Antibody variants against flagellar protein FlbT

Target, the bacterial flagellar protein FlbT: MSRSINLSLRGQERIFINGAVLRVDRKVTIELLNDATFLLEAHVLQVEQAKTPLRQLYFIAQAMLIDPSNAGQVRQAYDKVEQAILDQTPDRPVVAALAAARDLLNRGRPFEVLRMLRGVFEPEDAPSRPNSNSLTHQVA

Starting antibody Fv, numbered sequentially along each chain: VH: QITLKESGPTLVKPTQTLTLTCTVSGFTFFKLPDHWIRQPPGKALEWLGVIQSNGNTKYNAAFMSRLTITKDNSKNQVVLTMNNMDPVDTATYYCARSGIIIGYAAYWGQGTLVTVSS VL: DIQMTQSPSSLSASVGDRVTITCKASQDISHLLAWYQQKPGKAPKLLIYDASRRFTGVPDRFSGSGYGTDFTFTISSLQPEDIATYFCQQAYSSPWTFGQGTKLEIK

All structures and binding effects described here were predicted by computation, and none was measured in an experiment.

1. Heavy Ile101Thr changed a CDR-H3 residue that lay against the target's Phe16, Val21, Glu41 and Val44. The mutation was expected to hurt, and the starting antibody remained the working design. The mutant could not be placed reliably on the target, but a smaller, more polar side chain probably suited this largely hydrophobic patch less well.

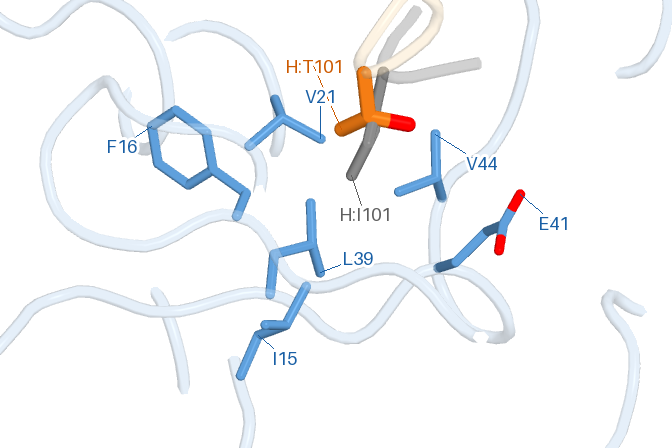
Heavy Ile101Thr near target Phe16, Val21, Glu41 and Val44, with the old side chain gray, the new one orange and target residues blue. Dashes in these pictures mark polar contacts in a single prediction; the text follows the consensus of the predictions, so the two can differ.

2. Heavy Phe29Trp + Phe30Tyr altered CDR-H1, where Phe29 touched target Val74 and Ala77, and Phe30 touched target Phe59, Gln62, Ala63 and Ile66. The pair came out ahead in the prediction and became the working design. Trp29 additionally reached target Phe59 and Ile60, while Tyr30 hydrogen-bonded to target Gln62 and the backbone of Phe59 and Ala63. Either broader packing or the hydroxyl's bonds to the helix could have been responsible.

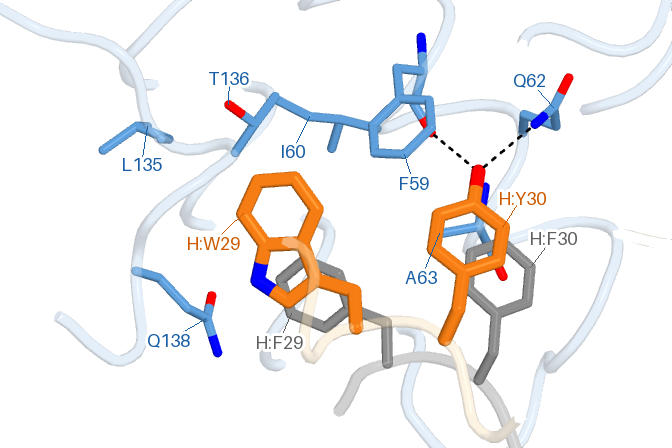
Heavy Phe29Trp + Phe30Tyr beside target Phe59, Ile60, Gln62 and Ala63.

3. Heavy Gly103Glu replaced a CDR-H3 glycine that only grazed target Arg14. It was expected to help and was carried forward. The glutamate came no more firmly into contact, although elsewhere heavy Ile2 met target Val47, heavy Tyr107 hydrogen-bonded to target Gln46, and light His31 replaced light Leu32 against target Arg23. Attraction to Arg14 at a distance or a less flexible loop may have contributed, but the contacts gave no clear explanation.

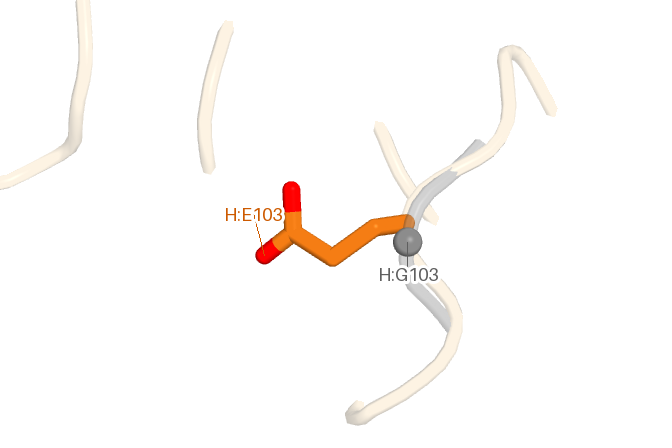
Heavy Gly103Glu, with no target residue near enough to be drawn.

4. Heavy Tyr107Phe + light Thr56Val removed a hydroxyl from each chain. Tyr107 had hydrogen-bonded to target Gln46 and Glu48 and rested on Val47, while Thr56 lay along target Gln46, Glu48 and Gln49, bonding to the last. This mutant came out far behind in the prediction and was dropped. Its position on the target was uncertain. Lost hydrogen bonds to this polar stretch were a plausible cause, though neither mutation was tested alone.

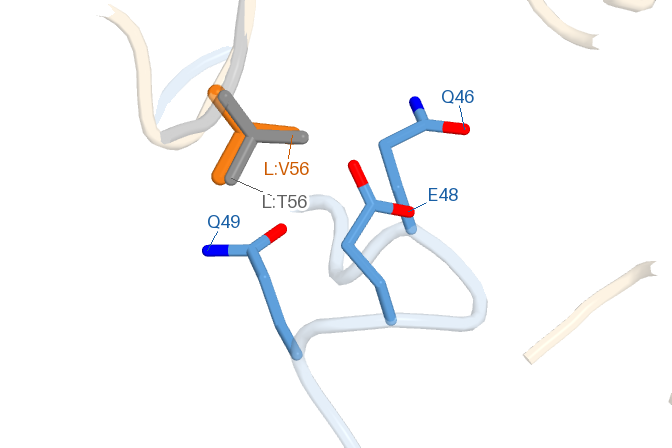
Light Thr56Val laid onto the earlier design's pose, with target Gln46, Glu48 and Gln49.

5. Heavy Trp29Phe + Ile101Phe changed the tryptophan then touching target Phe59, Val74 and Ala77, and the isoleucine on target Phe16, Val21, Glu41 and Val44. The prediction put the mutant ahead, making it the working design. Phe29 contacted target Ile60, Val74 and Ala77. Phe101 kept a backbone hydrogen bond to target Arg14 and exchanged Glu41 for Ile66. These more hydrophobic surroundings may have suited the ring, although its contribution could not be separated from that of position 29.

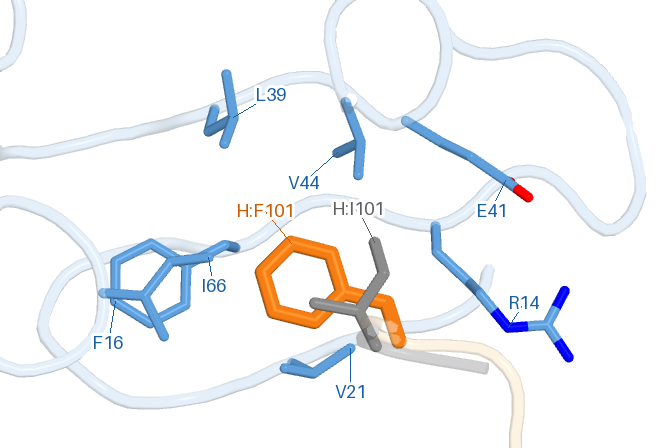
Heavy Ile101Phe among target Arg14, Phe16, Val21, Glu41, Val44 and Ile66.

6. Heavy Tyr30Asn + light Thr56Gln replaced the tyrosine contacting target Phe59, Gln62, Ala63 and Ile66, and the threonine beside target Gln46, Glu48 and Gln49. Together they were expected to hurt greatly, and neither was kept. The antibody shifted, Asn30 found no lasting contact, and Gln56 touched only target Gln49. Asparagine was probably too small and polar to cover the helix, but the threonine's lost hydrogen bond to target Glu48 may also have mattered.

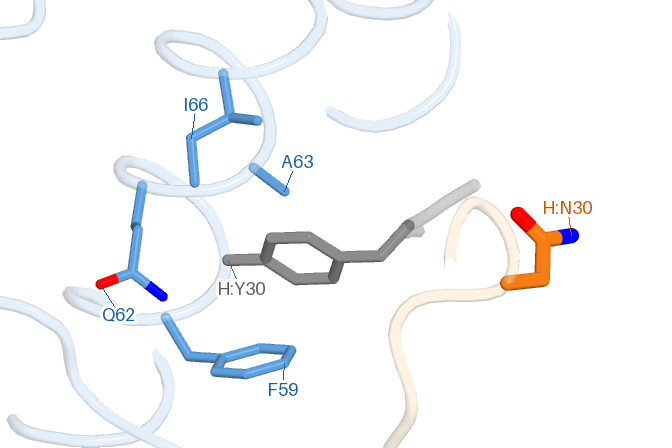
Heavy Tyr30Asn with target Phe59, Gln62, Ala63 and Ile66.

7. Heavy Tyr30Ile exchanged the same tyrosine, with its hydrogen bonds to target Phe59, Gln62 and Ala63, for a branched hydrocarbon side chain. The prediction was about level, so Tyr30 stayed. Isoleucine covered target Phe59, Ala63 and Ile66 without hydrogen bonding, while heavy Phe27 and Phe29 picked up target Gln56 and Phe59, respectively. Hydrophobic packing could apparently make up for the polar bonds here.

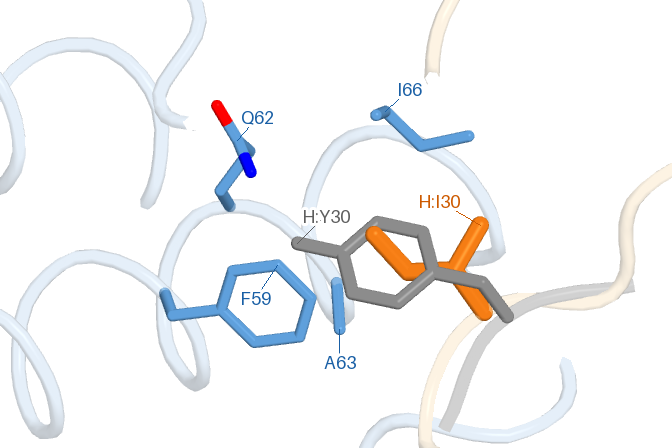
Heavy Tyr30Ile with target Phe59, Gln62, Ala63 and Ile66.

8. Heavy Tyr104Phe took the hydroxyl from a CDR-H3 residue in marginal contact with target Arg14. The mutant came out behind in the prediction and was set aside. Phe104 had no consistent target contact, and light Tyr49 lost touch with target Arg14, although light Phe55 gained target Glu48. The hydroxyl may have helped organize the arginine's surroundings, but the evidence was thin.

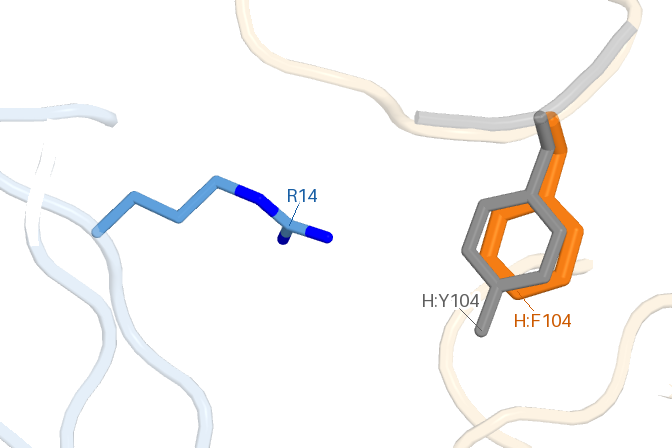
Heavy Tyr104Phe beside target Arg14.

9. Heavy Phe27His + Ile100Leu altered residues that shared target Phe59, with Phe27 also touching target Val47 and Ile100 target Val44. The prediction placed the pair far behind, leaving the working design unchanged. His27 only brushed its former partners. Leu100 kept a backbone hydrogen bond to target Gln46 but left Phe59 for Gln62 and Ile66, and heavy Tyr30 lost its hydrogen bonds. Either mutation could have disturbed the hydrophobic cluster around target Phe59.

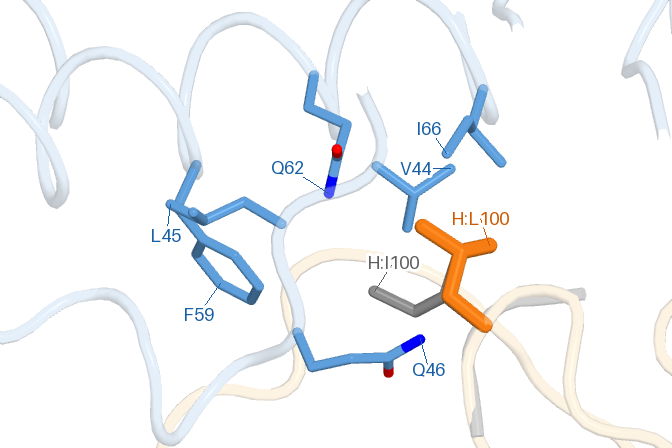
Heavy Ile100Leu among target Val44, Gln46, Phe59, Gln62 and Ile66.

10. Heavy Gly26Asn added a side chain where CDR-H1 just skimmed target Val47. It was expected to make little difference, and glycine was retained. Asn26 remained equally peripheral, which probably explained why it was tolerated.

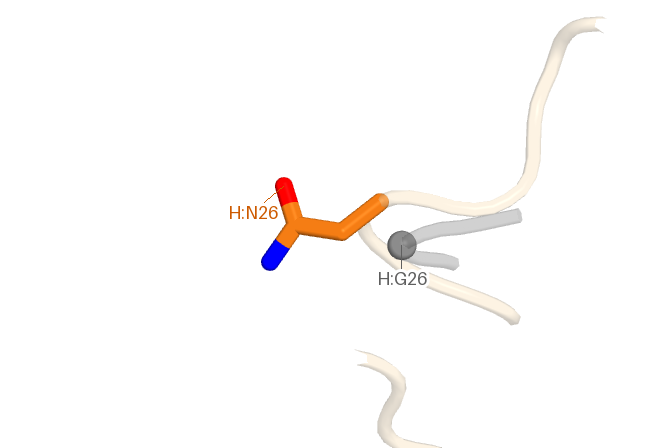
Heavy Gly26Asn, with no target residue close enough to appear.

11. Heavy Tyr107Trp enlarged the ring that lay on target Val47 and Glu48 and hydrogen-bonded to the latter. The mutation was expected to hurt badly and was not adopted. Trp107 held on to Glu48 but lost Val47, the antibody moved on the target, and heavy Tyr30 lost its hydrogen bonds. The bulkier ring seemed unable to fit without displacing other parts of the interface.

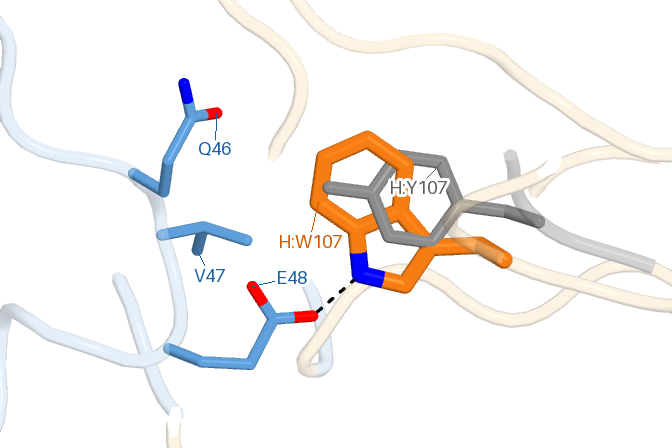
Heavy Tyr107Trp beside target Gln46, Val47 and Glu48.

12. Heavy Tyr30Phe + Phe101Ile changed the tyrosine bonded to target Phe59, Gln62 and Ala63, and the ring on target Phe16, Val21, Val44 and Ile66. This mutant fell far behind in the prediction, so Tyr30 and Phe101 stayed. Phe30 still covered the helix but made no hydrogen bonds, and Ile101 touched target Glu41 instead of Ile66. Since Tyr30Ile had shed those bonds at no clear cost, position 101 was the likelier cause, though this pair could not establish it.

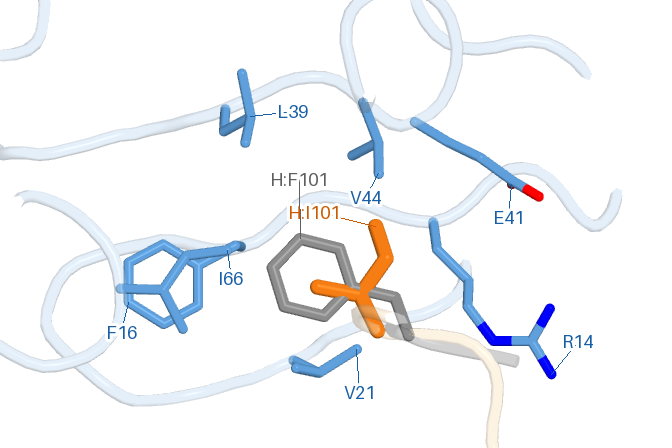
Heavy Phe101Ile among target Phe16, Val21, Glu41, Val44 and Ile66.

13. Light Thr56Tyr replaced the CDR-L2 threonine that touched target Gln46, Glu48 and Gln49 and hydrogen-bonded to Glu48. It was expected to hurt, and threonine was kept. Tyr56 still met Glu48 and Gln49 but lost both the hydrogen bond and the Gln46 contact. A short side chain probably placed its hydroxyl better against this polar surface.

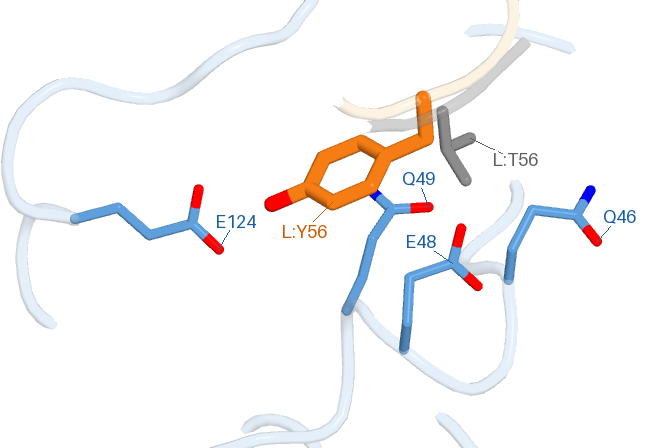
Light Thr56Tyr with target Gln46, Glu48, Gln49 and Glu124.

14. Heavy Ile100Ser + light Thr56Leu made the residue against target Val44 and Phe59 polar, and the one against target Gln46, Glu48 and Gln49 nonpolar. The combination came out far behind in the prediction and was discarded. No dependable arrangement of the complex emerged. Each new side chain appeared mismatched to its patch, but their shares of the loss were unknown.

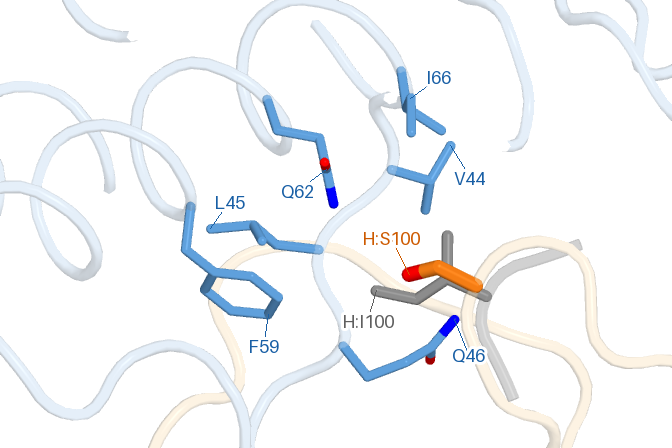
Heavy Ile100Ser among target Val44, Leu45, Gln46 and Phe59.

15. Heavy Gly99Ala added a methyl group to a CDR-H3 residue that lightly brushed target Gln46. The mutant came out ahead in the prediction and became the working design. Ala99 touched Gln46 just as faintly, so contacts did not explain the gain. Alanine may have steadied the loop carrying heavy Ile100 and Phe101.

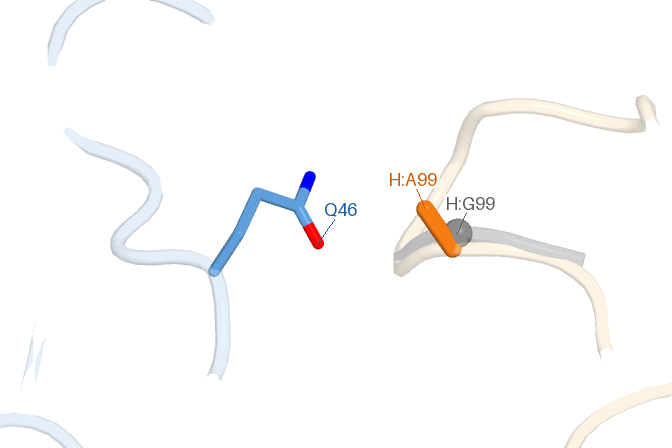
Heavy Gly99Ala beside target Gln46.

16. Light Phe55Pro removed a CDR-L2 ring that by then had only a glancing contact with target Glu48. The prediction was essentially unchanged, and phenylalanine remained. Pro55 made no persistent contact, and light Thr56 lost its packing against target Gln46 and Glu48. The ring, and perhaps that packing too, seemed to contribute little.

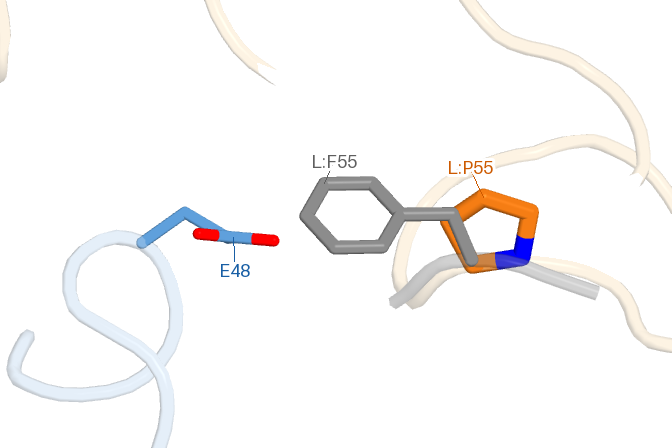
Light Phe55Pro beside target Glu48.

17. Heavy Phe101Gly removed the side chain lying among target Phe16, Val21, Leu39, Val44 and Ile66. The mutation was expected to hurt and was not kept. Gly101 retained only the backbone hydrogen bond to target Arg14. As with threonine at this position, the likely cost was poor coverage of the hydrophobic patch.

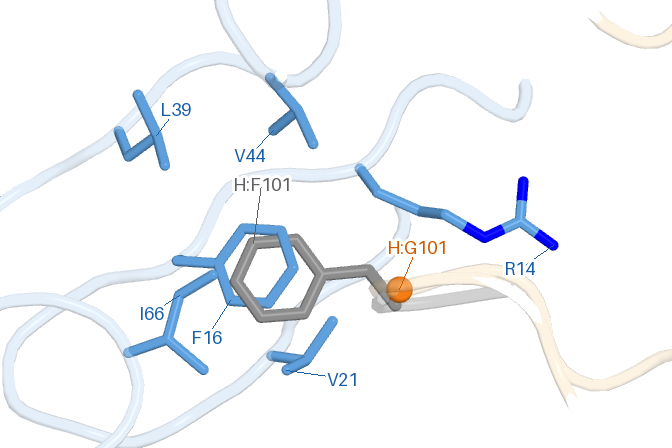
Heavy Phe101Gly among target Arg14, Phe16, Val21, Leu39, Val44 and Ile66.

The best design overall was mutant 15, which came out far ahead of the starting antibody in the prediction and gave a confidently modelled interface. It carried heavy Phe30Tyr + Gly99Ala + Ile101Phe + Gly103Glu, with the light chain unchanged.

Its sequence: VH: QITLKESGPTLVKPTQTLTLTCTVSGFTFYKLPDHWIRQPPGKALEWLGVIQSNGNTKYNAAFMSRLTITKDNSKNQVVLTMNNMDPVDTATYYCARSAIFIEYAAYWGQGTLVTVSS VL: DIQMTQSPSSLSASVGDRVTITCKASQDISHLLAWYQQKPGKAPKLLIYDASRRFTGVPDRFSGSGYGTDFTFTISSLQPEDIATYFCQQAYSSPWTFGQGTKLEIK

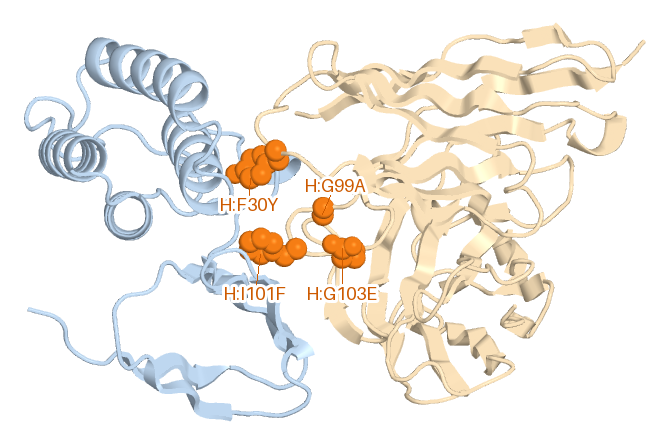
The whole final complex, with the target pale blue, the antibody pale orange and the side chains that differ from the start as orange spheres.

The predictions favored a hydrophobic center supplied by the heavy chain. Heavy 101 did best with a large nonpolar side chain, phenylalanine in the leading designs, spanning the target's Phe16, Val21, Leu39, Val44 and Ile66. Heavy Phe27 and Ile100 flanked target Phe59, and heavy Phe29 covered target Ile60, Val74 and Ala77, although these positions were varied only in pairs. Heavy 30 accepted either tyrosine or isoleucine against the helix bearing target Phe59 and Ala63.

Along the target's largely polar stretch from Gln46 to Gln49, the predictions preferred tyrosine at heavy 107 and the short, hydroxyl-bearing threonine at light 56. Light Asp50 and Arg53 formed salt bridges with target Arg14 and Glu41, respectively, but were never varied. Within CDR-H3, Ala99, Glu103 and Tyr104 were favored despite little direct contact. The changes to avoid, on these predictions, were small or polar residues at heavy 101, bulkier rings at heavy 107 or light 56, loss of the heavy Tyr104 hydroxyl and, less certainly, polar substitutions around target Phe59.